# A minibinder for a ChrR cupin-like protein

The target is a ChrR cupin-like domain-containing protein from Rhodococcus jostii: MPKPEMEFHRTQARWVQPEDAAPGVWEQQLSHDPETGDTSLLQRYDPGTRTTAGVITHEFWEEVLLLEGDLRDITLNRTFTAGMYACRPPGMRHGPYLSTLGCLMFVNTRYPTGA

The starting design was a 69-residue minibinder: MLRVEIYNYREGVSVTVEIDGDDVSVTVRPRDGVNLTDAELAEAKAEIERLAYELLELHEADEAAARRR

Folding the sequences together gives this model.
């Protein structure tokens, strides 16, 4: 089934800790296409959360809108705040990250077609 | 200047941190329908102030690095 038809609704309050994520990283799936793997989600970091020490890459396009809080890219020595946006093509090296006060992000991931 | 806002630091409690130079300002605001005791409010503010000074250190390091480039 493709992503469901979903009008405005209150997001679920249920947060899930991803198995491979650092402590303090939480996700809430908003929509998902089980045939493609394409996903929209909210991602939350608790205060003081640091992702793994390694630089991150992944096989999907990732778009991120930072909604609240602070997010520091440790490699770049730059702190991002609400309203900032990232678009990461597959294979883009990024992070690792630290959030000092915590943060909330909207994240969309999409796999390339016709690969 | 660095400004960080969190709508739900805890359920029904908003937080704002502003850093301007060496000055750190922290506001903890319970929203309508949420009542914190004086002790709870003081504890929340102290926690956020500690984090805000950590953020200040990072912000100062970033500014120093930028000046060297």
């Amino acid at each position: 089934m493709p992503k469901p038809e979903m009008e405005f609704h209150r997001t679920q309050a249920r947060w899930v800790q991803p198995e491979d994520a650092a402590p303090g990283v939480w996700e809430q799936q908003l929509s998902h296409d089980p045939e493609t793997g394409d996903t929209s989600l909210l991602q939350r970091y608790d205060p003081g959360t640091r992702t793994t020490a390694g630089v991150i890459t992944h096989e999907f396009w990732e778009e991120v809108l930072l909604l609240e809080g602070d997010l520091r890219d440790i490699t770049l020595n730059r702190t991002f705040t609400a309203g900032m946006y990232a678009c990461r093509p597959p294979g883009m090296r990024h992070g690792p990250y630290l959030s000092t006060l915590g943060c909330l992000m909207f994240v969309n991931t999409r796999y390339p077609t016709g690969a | 200047m660095l400004r960080v806002e969190i709508y739900n630091y805890r359920e029904g409690v908003s937080v704002t941190v502003e850093i301007d130079g060496d000055d750190v300002s922290v506001t903890v605001r319970p929203r309508d329908g949420v009542n914190l005791t004086d002790a709870e409010l003081a504890e929340a503010k102290a926690e956020i102030e500690r984090l805000a000074y950590e953020l200040l250190e990072l912000h100062e390091a970033d500014e120093a690095a930028a000046r060297r480039r």

The binder's first strand lay along target E68 and G69, held by backbone hydrogen bonds from K5's predecessor E5 and from Y7. Binder V4, I6, V17 and L51 gathered around L101 in a target loop, with L55 against neighboring T100. Further along the binder's helix, L58 and D62 met target R72, and D62 also reached N77.

All complexes described here are models, and every binding outcome is a prediction drawn from them, not a measurement. Each mutant was compared with the parent sequence, meaning the best design up to that point.

## Around target L101 and R72

The first mutation, I6V, shortened a binder side chain that rested on target L101. The predicted effect was negative. Valine still reached L101, while binder Y7 lost its backbone hydrogen bond to target E68 and settled against R44, E68 and C103. The smaller residue may have let the strand sit differently.

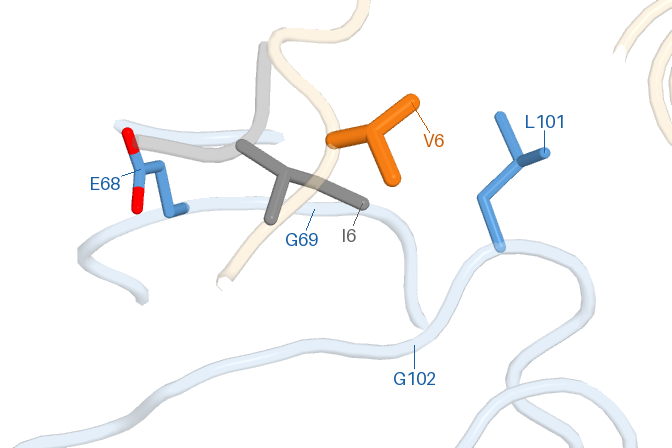
I6V near target E68, G69, L101 and G102, with the old side chain in gray, the new one in orange and target residues in blue. Each close-up shows one of several predicted models, with close polar atoms joined by dashes; some don't hold up in repeat predictions, and the text doesn't count them.

Binder L51 touched target L101 from the helix, and L51I rearranged its carbons. This was expected to reduce affinity, although isoleucine reached both T100 and L101 and binder L2 picked up target T79. Branching next to the backbone suits a helix less well, which may have outweighed the added contacts.

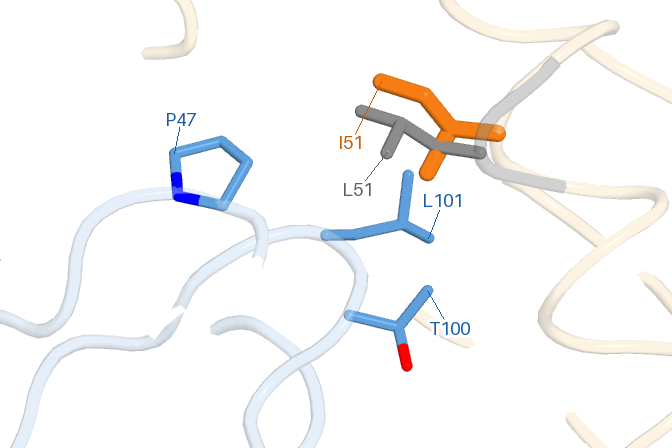
L51I beside target P47, T100 and L101.

D62N removed the charge from a binder residue that formed a salt bridge with target R72 and leaned on N77. The calculation disfavored it. Asparagine kept the N77 contact but offered R72 only a hydrogen bond. Since the two side chains are similar in shape, the charge probably mattered.

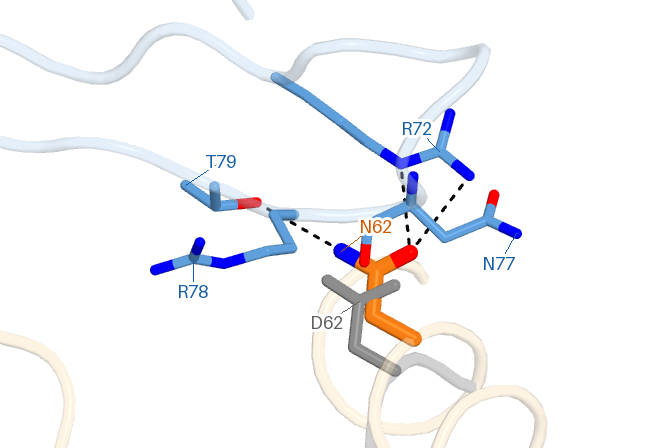
D62N with target R72, N77, R78 and T79.

## The first strand and the helix beside it

V4Q and E5L came together. Binder V4 had sat against target G69 and L101, and E5 had paired its backbone with G69. The mutant was predicted to bind worse. The binder shifted: Q4 hydrogen-bonded to the backbone of target G102, L5 bonded to E68, and R3 took over the G69 pairing. Binder I6 and L51 both left L101, so the slipped strand seems to have cost hydrophobic packing.

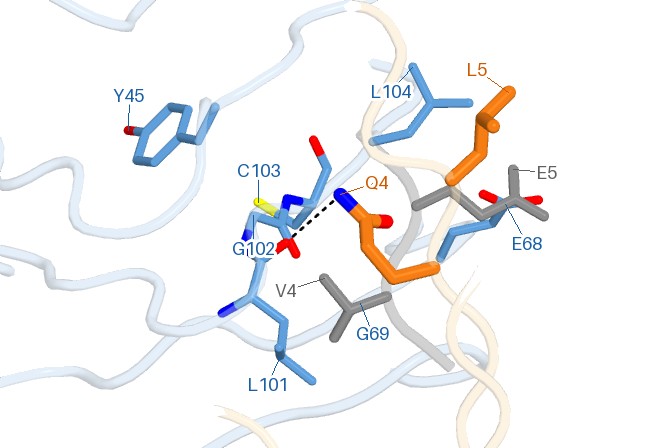
V4Q and E5L near target E68, G69, L101 and G102, with the old binder laid onto the new pose.

The next mutant combined I6N, at a binder residue in contact with target L101, and A52L, at one that only grazed it. Predicted binding was far worse, and no reliable complex emerged. A polar asparagine could be costly in this greasy cluster, or the larger leucine could crowd it. The pair does not separate these explanations.

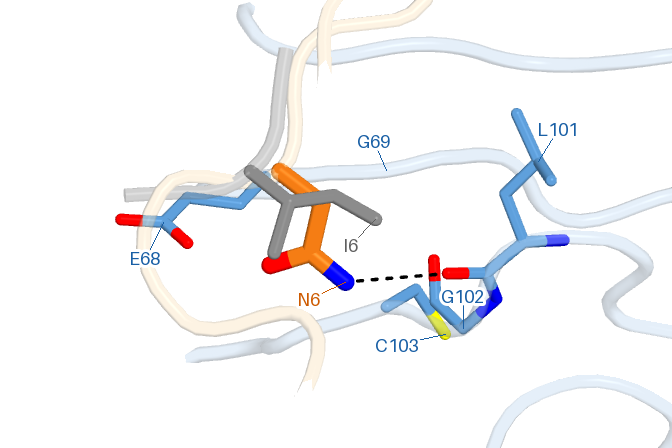
I6N near target E68, G69, L101, G102 and C103.

L55E put an acid in place of the binder leucine lying against target T100. This was expected to reduce affinity sharply, and the model could not place the binder with confidence. Partly burying a carboxylate, with target D70 nearby, is a plausible cause.

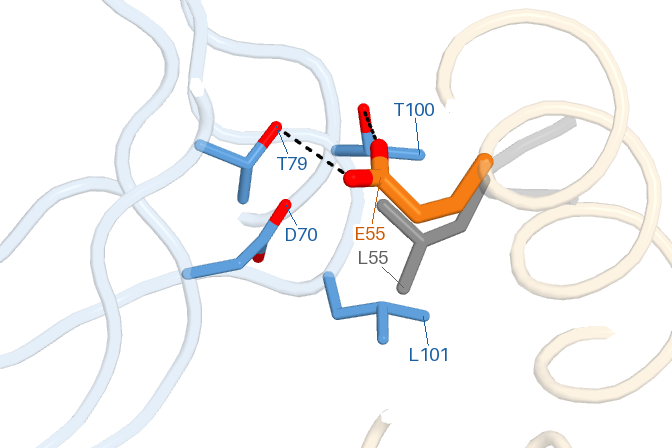
L55E among target D70, T79, T100 and L101.

## The helix facing target R72

L58M and D62M replaced the binder leucine touching target R72 and the aspartate that bridged to it. The predicted effect was negative. M58 turned toward target L98 and T100, and M62 lay against N77 and R78. Neither engaged R72, suggesting that the new packing did not repay the lost charge pairing.

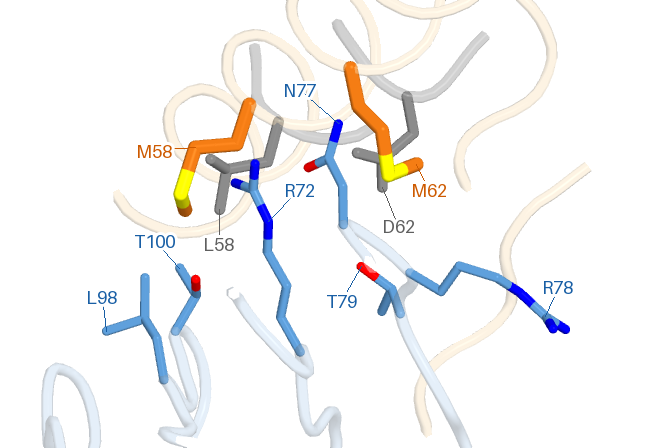
D62M and L58M with target R72, N77, R78, L98 and T100.

In another pair, E54L changed a binder residue that hardly reached target T100, while L58G removed the side chain resting on R72. The calculation disfavored this mutant. L54 remained marginal, and G58 scarcely met R72. Lost packing and glycine's tendency to loosen helices could both have contributed.

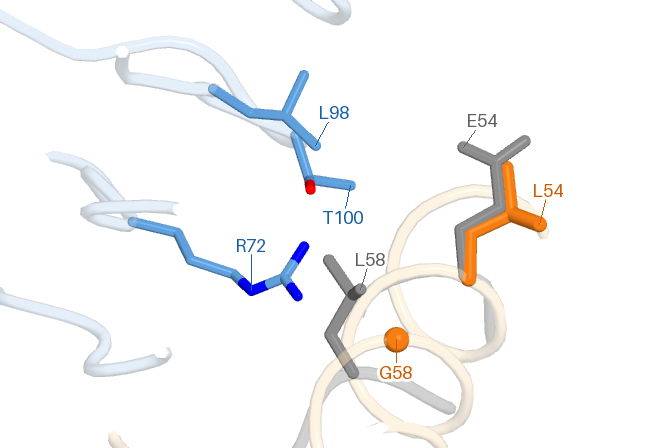
L58G and E54L near target R72, L98 and T100.

E5K altered the binder residue whose backbone paired with target G69, and A61E altered one with no lasting target contact. Together they were expected to enhance affinity, and the mutant became the parent sequence. K5 kept the backbone pairing, and E61 formed a salt bridge with target R72. Binder L2, Y7 and Y9 also gained contacts with target T79, E68 and P47, respectively.

The added bridge is an appealing explanation, but swapping an acid for a base near target E68 and D70 might also have helped. Neither mutation was tested alone.

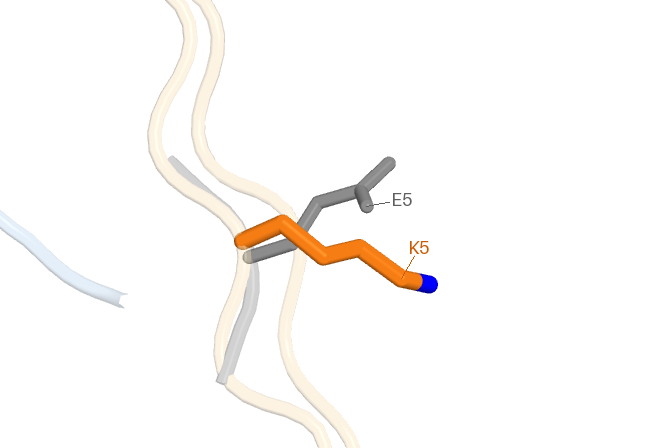
E5K, with no target residue close enough to be drawn.

## The strand along target E68

Y7R and A65R introduced arginines into the binder. Y7 had lain against target E68 and made a backbone hydrogen bond to it, while A65 had touched N77. The predicted effect was strongly negative. R7 kept only the hydrogen bond, and R65, still on N77, brought a like charge near target R72. The binder moved, with L2 leaving target T79 and V4 leaving D70 and L101.

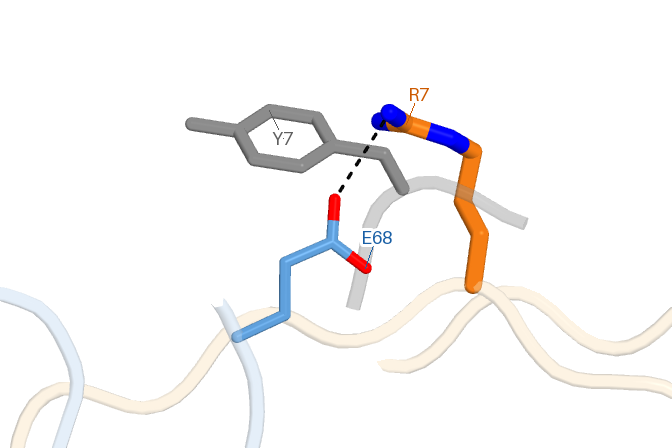
Y7R beside target E68.

Y7R was then tried alone, again replacing the binder's ring against target E68. It too was predicted to bind far worse, so A65R was not needed for a large loss. The backbone bond survived and binder I6 gained contacts, but L2, V4 and Y9 lost their holds on target T79, L101 and P47. Tyrosine may help seat the strand, and arginine formed no compensating salt bridge with E68.

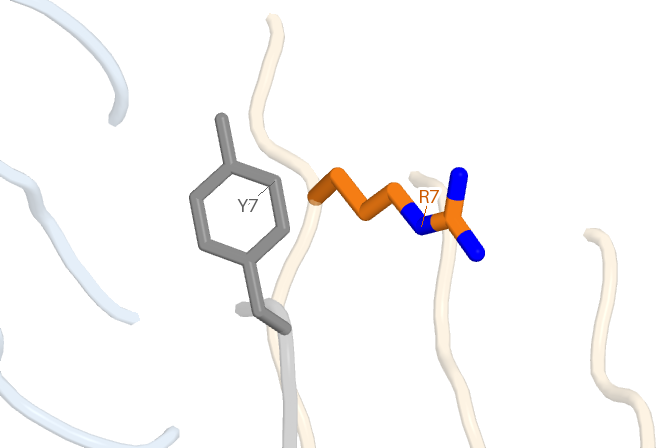
Y7R with the old binder laid onto the new pose and no target residue close enough to be drawn.

## The cluster on target L101 and the third binder strand

One mutant carried L2M, V4T, L51K and R69F. Binder L2 had touched target T79, V4 had met G69, D70 and L101, and L51 had covered T100 and L101. The binder's terminal R69 had only brushed target L76. The calculation strongly disfavored the set and gave no dependable pose. Polar residues at 4 and 51, especially the charged lysine, are likely suspects, though no single mutation can be blamed.

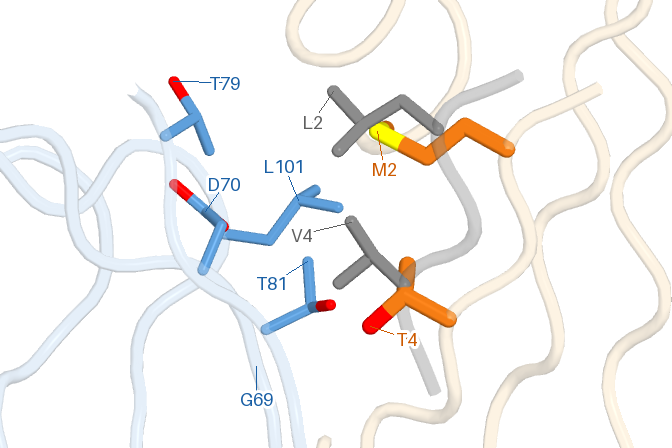
V4T and L2M near target G69, D70, T79, T81 and L101, with the mutant laid onto the earlier design's pose.

V4N and Y7K changed the binder valine on target G69, D70 and L101 and the tyrosine on E68. A large drop in affinity was predicted, with no trustworthy binding arrangement. Asparagine is a poor partner for leucine, and lysine lacks tyrosine's ring, so either change could have unsettled the strand.

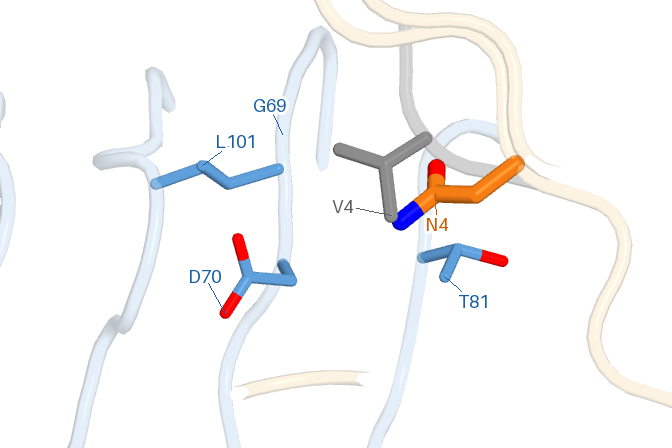
V4N with target G69, D70, T81 and L101.

V24L enlarged a residue in the binder's third strand that had no consistent target contact. The calculation favored it, and it joined the parent sequence. L24 stayed off the interface, and binder D62 even lost a hydrogen bond to target T79. The contacts do not explain the gain, though better packing within the binder is possible.

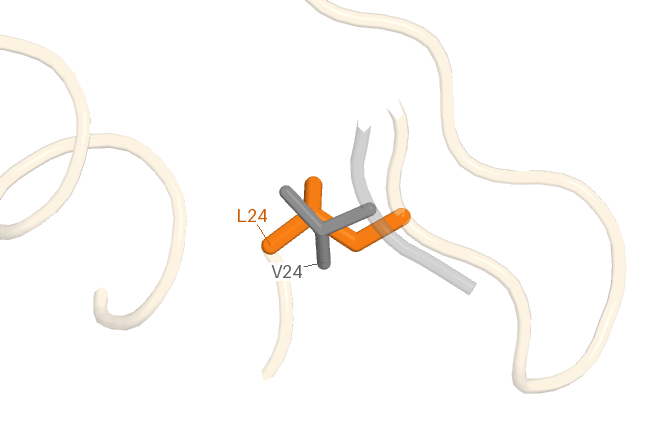
V24L, with no target residue near enough to be drawn.

## Across the strands and helix

L2F, Y7F, L58I and E61R were made together. In the parent sequence, binder L2 touched target T79, Y7 touched E68, L58 touched R72, and E61 now only skimmed R72. The mutant was predicted to bind much worse. F2 reached target T79 and T81, F7 made a backbone bond to E68, and I58 stayed on R72. However, R61 placed a positive charge near R72, while binder D62 lost its packing there and A65 left N77. Repulsion is a reasonable guess, although it was not isolated.

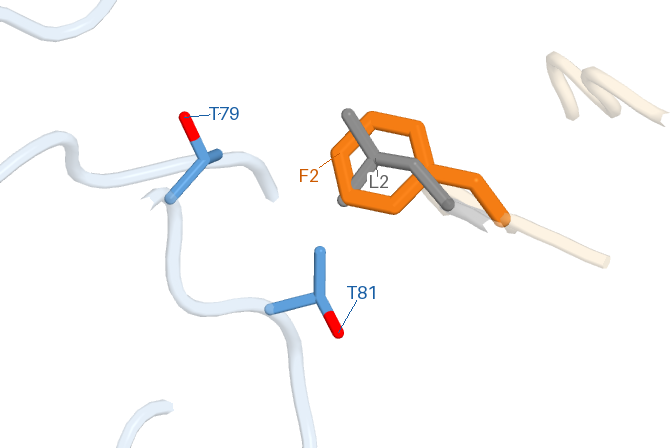
L2F beside target T79 and T81.

L51V shortened the binder leucine covering target T100 and L101. The predicted effect was large and negative, even though valine touched both residues. Like isoleucine, valine branches next to the backbone, and it is also smaller. Both results suggest that this spot depends on leucine's shape and fit in the helix.

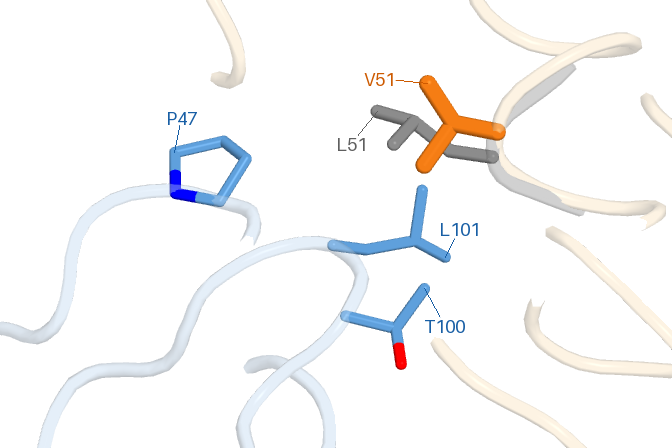
L51V near target P47, T100 and L101.

I6V returned alongside E11Y, G12N and L56R. Binder I6 had been touching target G69 and L101, while the other three had no persistent target contact. The combination was expected to enhance affinity and became the parent sequence. V6 met target E68, G69 and L101, and the other new residues remained off the interface. Binder Y9 moved from target P47 to R44, L55 gained L101, D62 gained R78, and Y7 lost its packing on E68.

Because I6V alone had been disfavored in the starting design, the gain may have come from its companions or from the changed background. The contacts do not settle which.

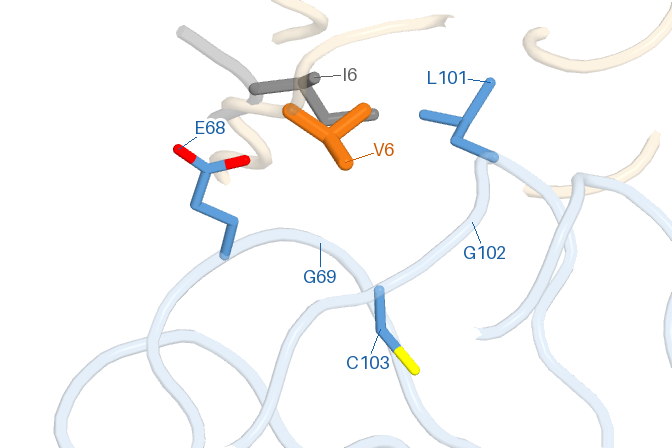
I6V with target E68, G69, L101, G102 and C103.

## The whole interface

The best design carried E5K, I6V, E11Y, G12N, V24L, L56R and A61E. It was predicted to bind far better than the starting design, with a confidently modeled interface.

Its sequence was: MLRVKVYNYRYNVSVTVEIDGDDLSVTVRPRDGVNLTDAELAEAKAEIERLAYELRELHEEDEAAARRR

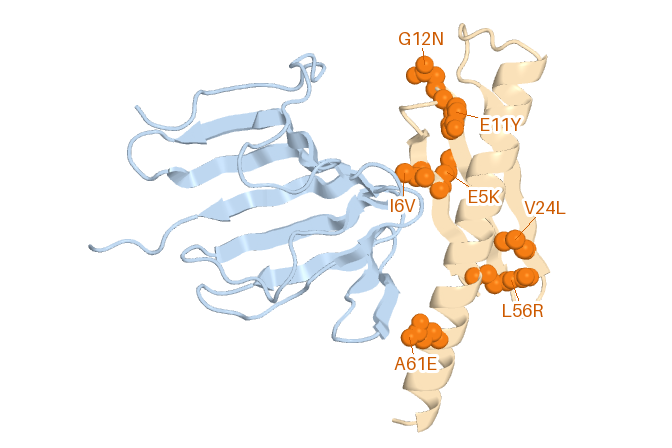
The final complex, with the target in pale blue, the binder in pale orange and side chains that differ from the start as orange spheres.

The predictions favor a binder strand that pairs with target G69 and E68 through the backbone at positions 5 and 7. Tyrosine was preferred at 7, where every mutant with a basic residue fared much worse.

Around target L101 and T100, they favor hydrophobic side chains at binder positions 4, 6, 17, 51 and 55. That means valine at 4, isoleucine or valine at 6 depending on context, and leucine at 51 and 55. Position 17 remained valine and was never varied. Polar or charged replacements in this cluster, and isoleucine or valine at 51, are best avoided.

At target R72, the predictions favor leucine at binder position 58 and aspartate at 62. Glutamate at 61 added a salt bridge in the best design, whereas arginines at 61 or 65 appeared only in strongly disfavored mutants. Positions away from the target also deserve attention, as V24L improved predicted binding without touching it.